Biochemist: A lone cysteine sits in the first strand of our target, a DUF1822 family protein from Okeania, or possibly one domain of it.

The target sequence is: MFCIPILPGKTEFSVPPDVPDNIIGFVAVQFEQVLDKAKVLGYFPVKNVDNLPETIPLEKLQPLDNLFAILEELKLQNESEVLEINVLELLKQGINELAEQIGWLLRNKKTDLAFDKEVGTKELEIPTDNFLSKQLKIAGQYFILRVISRVKDGEIIWRFELQNIAVGGLIPAGFKLRLLTEYGENFENNEAVSTHAVEKLYVDVILEPGEGLIWEIEPIPDDFSREILRF

The starting minibinder, 84 residues long, is: MKFSEEEKKLIAKAFAKKLQEDIDKNRDEIEEIKKELEESDDDDDEDELQKKFSKLTFSSISIDDLLDIPSKGNPEGDFSFSAQ

In silico complex, binder last:
Amino acid sequence: MFCIPILPGKTEFSVPPDVPDNIIGFVAVQFEQVLDKAKVLGYFPVKNVDNLPETIPLEKLQPLDNLFAILEELKLQNESEVLEINVLELLKQGINELAEQIGWLLRNKKTDLAFDKEVGTKELEIPTDNFLSKQLKIAGQYFILRVISRVKDGEIIWRFELQNIAVGGLIPAGFKLRLLTEYGENFENNEAVSTHAVEKLYVDVILEPGEGLIWEIEPIPDDFSREILRF
Amino acid sequence: MKFSEEEKKLIAKAFAKKLQEDIDKNRDEIEEIKKELEESDDDDDEDELQKKFSKLTFSSISIDDLLDIPSKGNPEGDFSFSAQ
């Protein structure tokens, strides 16, 4: 939040230069005539700092209750509802309503034209013919994030793999793919970084049954919501 | 989940405390603007004073600090926070 001081009797305020990119709005504070006390007039929401007008009329201020409603929504996002999907359940039983609503699709390794074919896995209880994919828009381009089971030396390795959707497209330098524990903690070898343009960016992990992971990408994808993937 | 009226008062008090700190940091500039405003007879001069006033260093409050206020207890401040 950014506090904007307003002189008595004014009907608008100028937007300050150098507003932080992560603000959610302005709180307008009008001073009394002697400028030794002030009161809050209201709230002006900011969704995109790049679209801010040069001046804002005071009549466009919202009641402070609207700020409280926004804070309540953000508190719900922080406290309770990291979206959780069960990877094994989806691979065995198919996409459910939640996974579909947040953009996960079930794909088949043998029939997906964009998937590089690999040697099939053996006789584990984990389905190995399918993988999960999610389309992402990142910095004006479209990418696919895949969650793929692989078997190596009798162990199940899970791959999170990012690829540009365009034929012959690359991941630009400076992209990061990061996995976190379900508690948001880093672990050894949890991050892949493109130091130059590459075809794929991936992280491989070995998980115990019932473990959860969070994934993150830098730059942040459009419409990103934090998800827990339960294995 | 909705904030209770008591929690809303705590958030309002946090804003008031932060605002008081910012006023104290800018006291000299505020007194200068007050003097210029008392001397002004022209609406255009008042608009320029408003632009100058708006550029004072008023800090932001982080969203994380605001979300934690209801669980941390009461900050204190002299400013009334208008019910909104």

Structural biologist: Every structure and outcome here comes from a predictive model, with no binding measurements behind it.

Biochemist: What do K2Q and I61V do to the binder?

Structural biologist: K2 lies in a loop and I61 in strand 1, with unknown partners because the starting design cannot be placed reliably. The prediction is essentially unchanged. Placement stays uncertain, and neither substitution is kept.

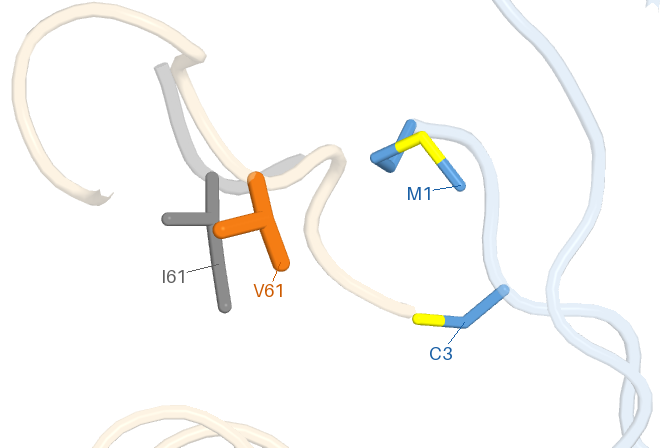
Binder I61V near target M1 and C3, with the old binder overlaid on the new pose, the old side chain gray, the new orange and target residues blue. In every panel, a dashed line is a polar contact in that particular model; the discussion ignores those that don't recur across predictions.

Biochemist: And F15Q with Q50E?

Structural biologist: These sit in helices 1 and 3, their contacts also unknown. The mutant underperforms in silico. Losing an aromatic ring or adding a charge could be responsible, but no dependable pose shows which.

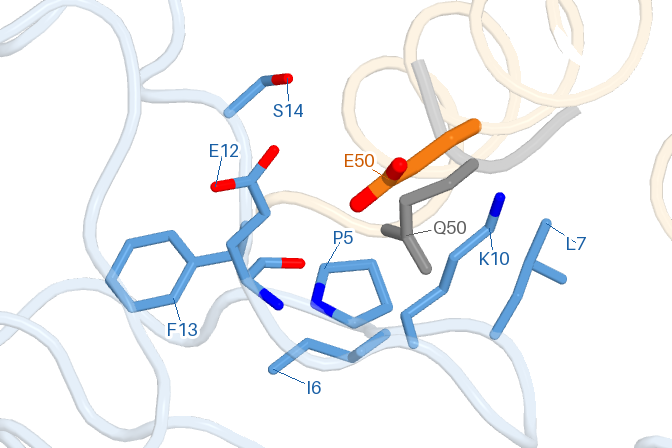
Binder Q50E near target P5, I6, L7 and K10.

Biochemist: What about F3W and F81Y?

Structural biologist: Neither phenylalanine, in a loop and strand 2 respectively, has assigned partners. The mutant comes out level and is set aside. Its W3 rests against target F68, L71 and E72, with a backbone hydrogen bond to E72, while Y81 finds no consistent partner.

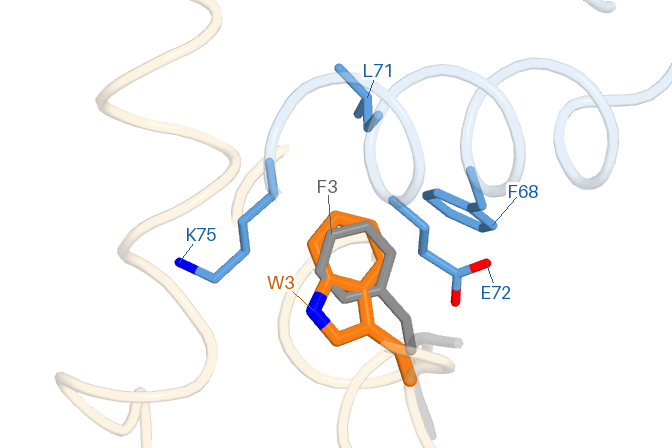
Binder F3W with target F68, L71, E72 and K75.

Biochemist: How do M1L and I63M fare?

Structural biologist: M1 begins the chain and I63 lies in helix 4, both with undetermined contacts. The modelled interaction holds about steady. The pose remains unresolved, and the starting design stays.

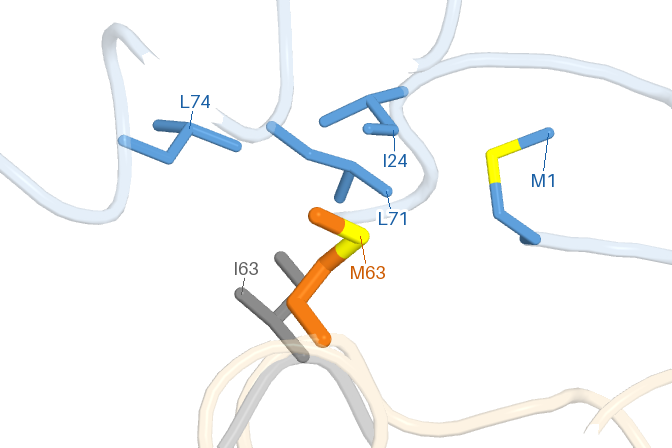
Binder I63M near target M1, I24, L71 and L74, with the old binder overlaid on the new pose.

Biochemist: And K34T with F53M?

Structural biologist: The originals, in helices 2 and 3, have no known contacts. The prediction is roughly a tie, so neither substitution carries forward. M53 meets target P5, L7 and F31, a plausible hydrophobic match, while T34 makes no lasting contact.

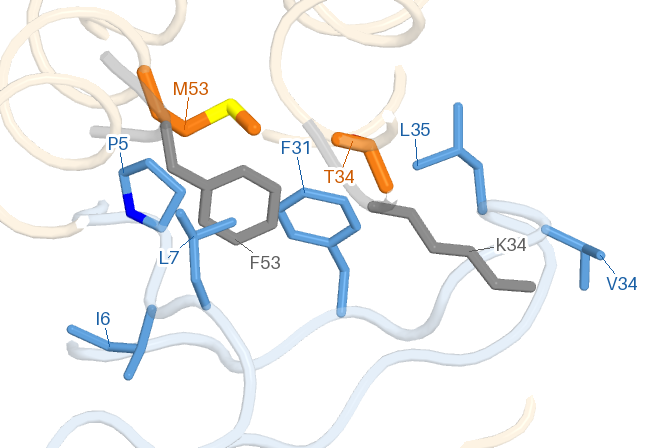
Binder F53M and K34T with target P5, L7, F31, V34 and L35.

Biochemist: What happens with D64Q and L67F?

Structural biologist: Both are in helix 4, their earlier partners unknown. This mutant comes out ahead in the prediction and becomes the best design so far. F67 lies against target L71, L74 and K75, whereas Q64 has no steady partner. The ring may cover that helical surface well, though removing the aspartate's charge could also contribute.

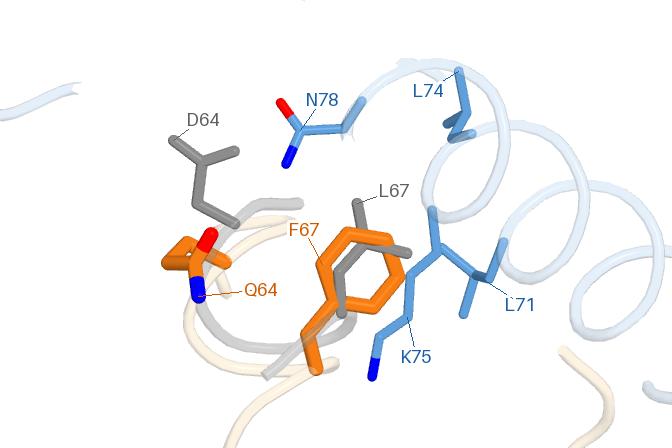
Binder L67F and D64Q with target L71, L74, K75 and N78.

Biochemist: Building on that, what about L19Y and Q20N?

Structural biologist: In helix 1, L19 nestles among target C3, P5, V29 and F31, and Q20 hydrogen-bonds to the backbone of target L35. The modelled interaction gets weaker, and placement becomes uncertain. Tyrosine may be too bulky for that hydrophobic patch, although its effect cannot be separated from asparagine's.

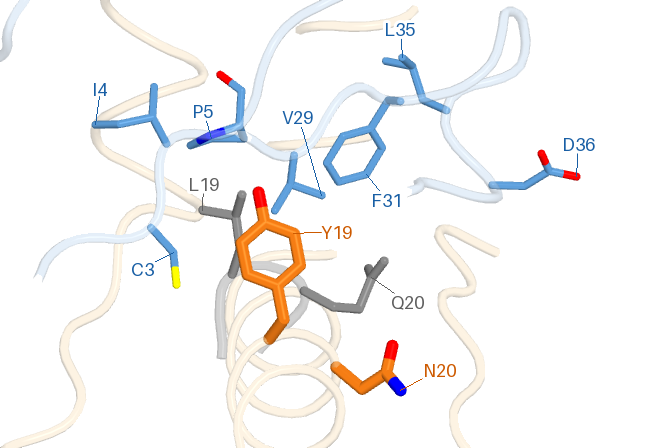
Binder L19Y and Q20N with target C3, P5, V29, F31 and L35.

Biochemist: And F3M with L66F?

Structural biologist: F3 touches target F68, L71 and E72, and L66, in helix 4, also touches L71. The mutant comes out behind in the prediction, without a reliable pose. Methionine may cover the target helix less well than a ring, or F66 may crowd it.

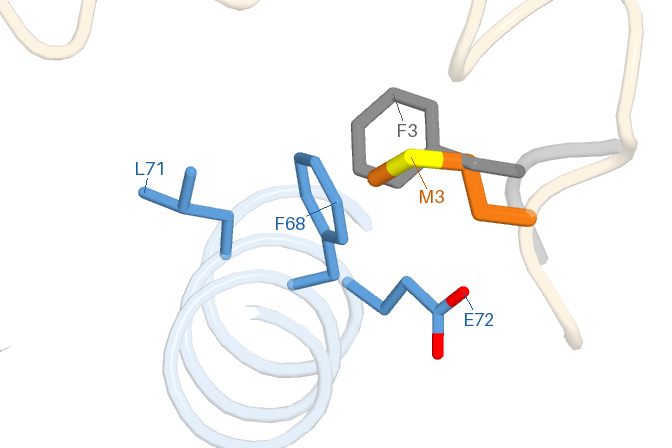
Binder F3M with target F68, L71 and E72.

Biochemist: What do K2Y and L19W do?

Structural biologist: K2 leans on target E72, and L19 occupies the patch around target C3. This pair underperforms in silico, leaving the new contacts unclear. As with tyrosine, a large aromatic at 19 may not fit, though K2Y could share the blame.

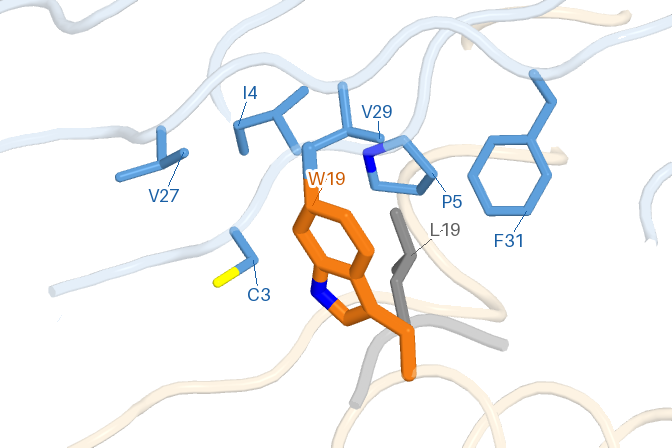
Binder L19W with target C3, P5, V29 and F31.

Biochemist: How about F3A and F58Q?

Structural biologist: F3 covers target F68, L71 and E72, while loop residue F58 meets target F2 and P16. The modelled interaction gets far weaker, and no trustworthy pose emerges. Removing both rings probably strips hydrophobic contact from separate patches, in unknown proportions.

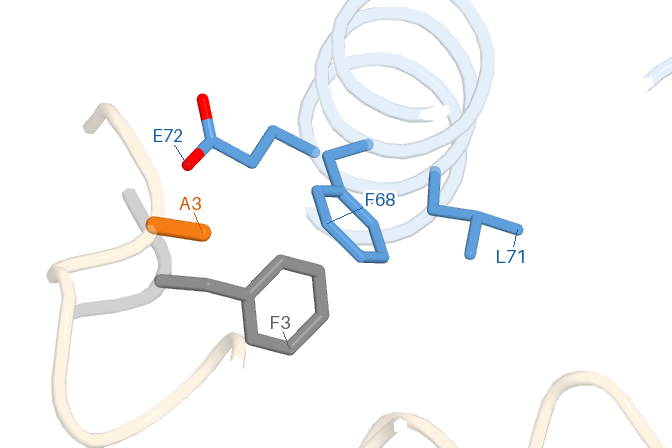
Binder F3A with target F68, L71 and E72.

Biochemist: And A16I with K55W?

Structural biologist: A16, in helix 1, grazes target V29, F31 and A38; K55, in helix 3, has no regular partner. The prediction hardly moves, so neither is kept. I16 reaches target A38 and V40, W55 meets target P16 and P17, and binder Q50 picks up target L7 and K10. These added contacts don't explain the tie.

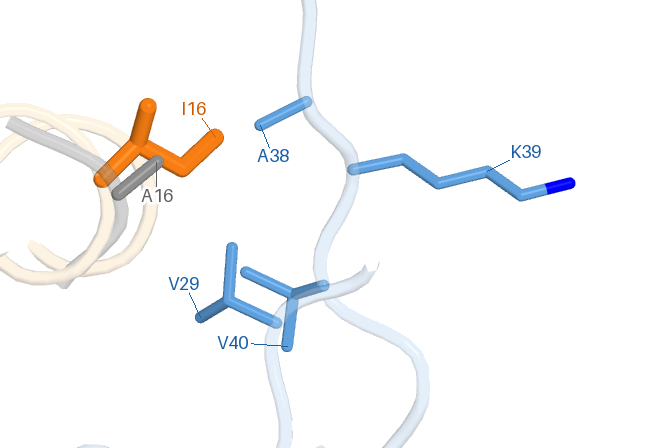
Binder A16I with target V29, A38, K39 and V40.

Biochemist: What about K8M and S60M?

Structural biologist: K8, in helix 1, forms a salt bridge with target D65 and touches F68. S60, in strand 1, sits against target F2. The mutant falls behind in the prediction and cannot be placed confidently. Losing the charge pair or crowding the strand might account for that.

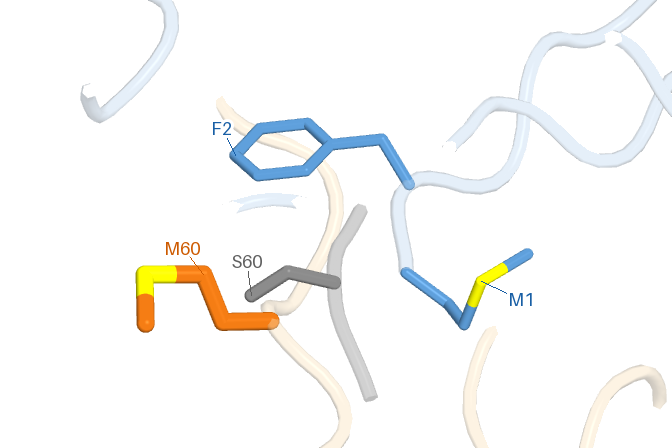
Binder S60M near target M1 and F2, with the mutant overlaid on the earlier design's pose.

Biochemist: And A16S with Q20H?

Structural biologist: A16 brushes target V29, F31 and A38, and Q20 has its hydrogen bond to target L35. The modelled interaction weakens, with the pose in doubt. Serine and histidine may both be poor matches for these largely nonpolar surroundings.

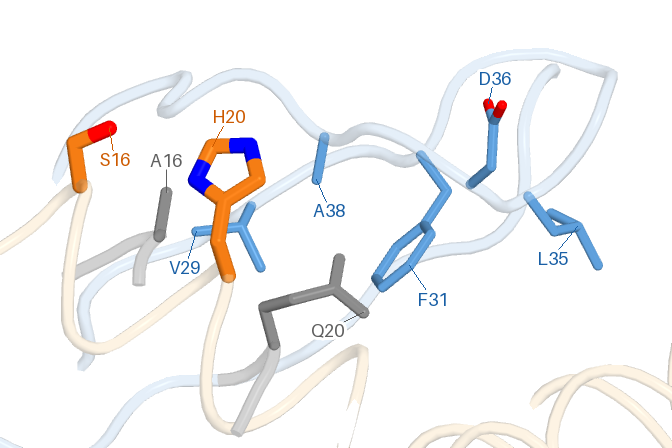
Binder Q20H and A16S with target V29, F31, L35, D36 and A38.

Biochemist: What about Q20F and S82E?

Structural biologist: Q20 starts with that same hydrogen bond, and S82, in strand 2, touches target K39. The mutant outperforms the best design so far by a wide margin in silico and replaces it. F20 lies against target F31, D36, K37 and A38. E82 still touches K39 and pairs backbone to backbone with target A38. Elsewhere, binder K34 gains contact with target V34, including a hydrogen bond to its backbone, and binder D47 forms a salt bridge with target K10. An apolar ring may serve better than glutamine's hydrogen bond, but neither substitution is isolated.

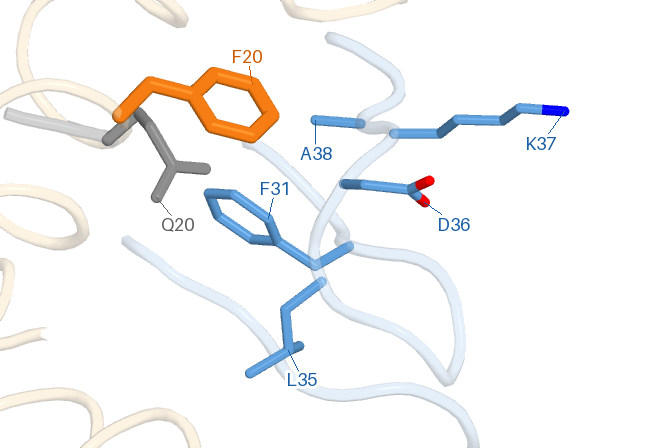
Binder Q20F with target F31, L35, D36, K37 and A38.

Biochemist: From there, what do M1S and T57V do?

Structural biologist: Both are loop residues, M1 touching target K75 and T57 target P5. The modelled interaction gets stronger, making this the best design so far. S1 only skims target E72, K75, L76 and E79, while V57 stays on P5. Valine replaces a hydroxyl with a methyl at similar size, which may suit proline's ring, though serine could matter too.

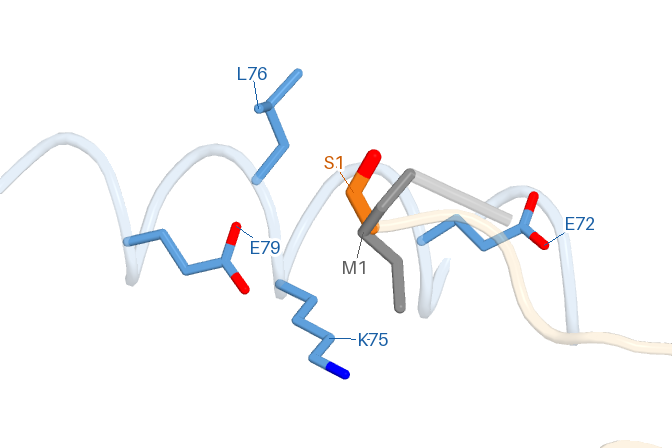
Binder M1S with target E72, K75, L76 and E79.

Biochemist: And F15L with V57I?

Structural biologist: F15 contacts target C3, V27 and L67, and V57 rests on target P5. The mutant underperforms in silico. L15 keeps C3 and V27 but loses L67, while I57 remains on P5. Leucine may lack the necessary reach, or isoleucine may be too large.

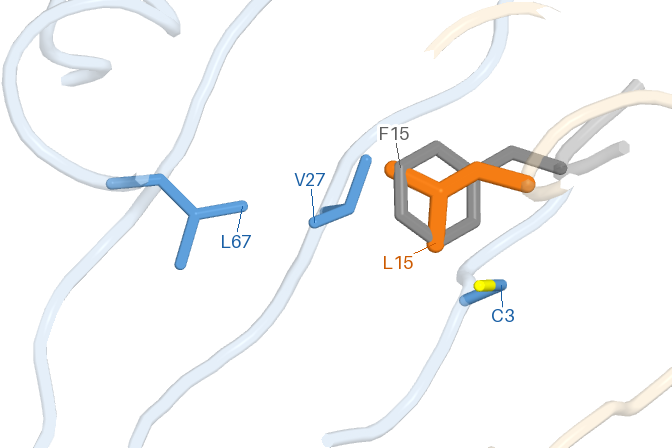
Binder F15L with target C3, V27 and L67.

Biochemist: Which design is best overall?

Structural biologist: The one carrying M1S, Q20F, T57V, D64Q, L67F and S82E. It comes out far ahead of the start in the prediction, with a confidently modelled interface.

Its sequence is: SKFSEEEKKLIAKAFAKKLFEDIDKNRDEIEEIKKELEESDDDDDEDELQKKFSKLVFSSISIQDLFDIPSKGNPEGDFSFEAQ

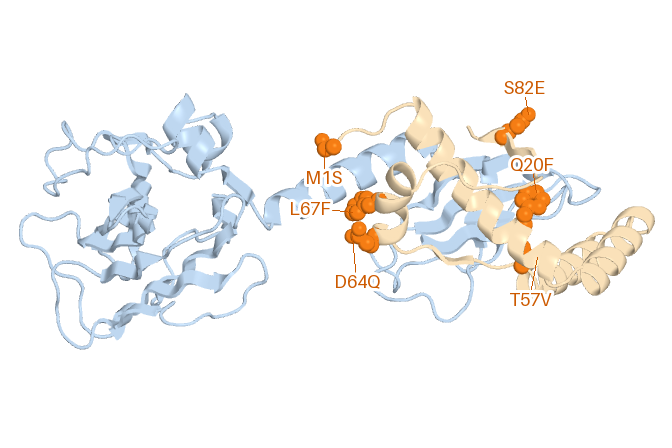
The final complex, with the target pale blue, the binder pale orange and side chains that differ from the start as orange spheres.

Biochemist: So what does this target want from a binder?

Structural biologist: The predictions favor broad hydrophobic coverage with well-matched side chain sizes, although paired substitutions leave individual contributions uncertain. Over the target's strands, that means phenylalanine at binder 15 and 20, leucine at 19 and valine at 57, with F53 and F58 extending the cover. On the target's helical face, it means aromatics at binder 3 and 67, supported by I11, I63 and L66.

Backbone pairing borders these patches: binder S59 and I61 join target C3 and M1, while binder S80, E82 and Q84 run along target A38 and V40. An acidic residue at binder 47 complements target K10.

The predictions argue against bulky aromatics at 19, asparagine or histidine at 20, removing the rings at 3, 15 and 58, and methionines at 8 and 60 together. Extra contacts alone, as with I16 and W55, need not strengthen the modelled interaction.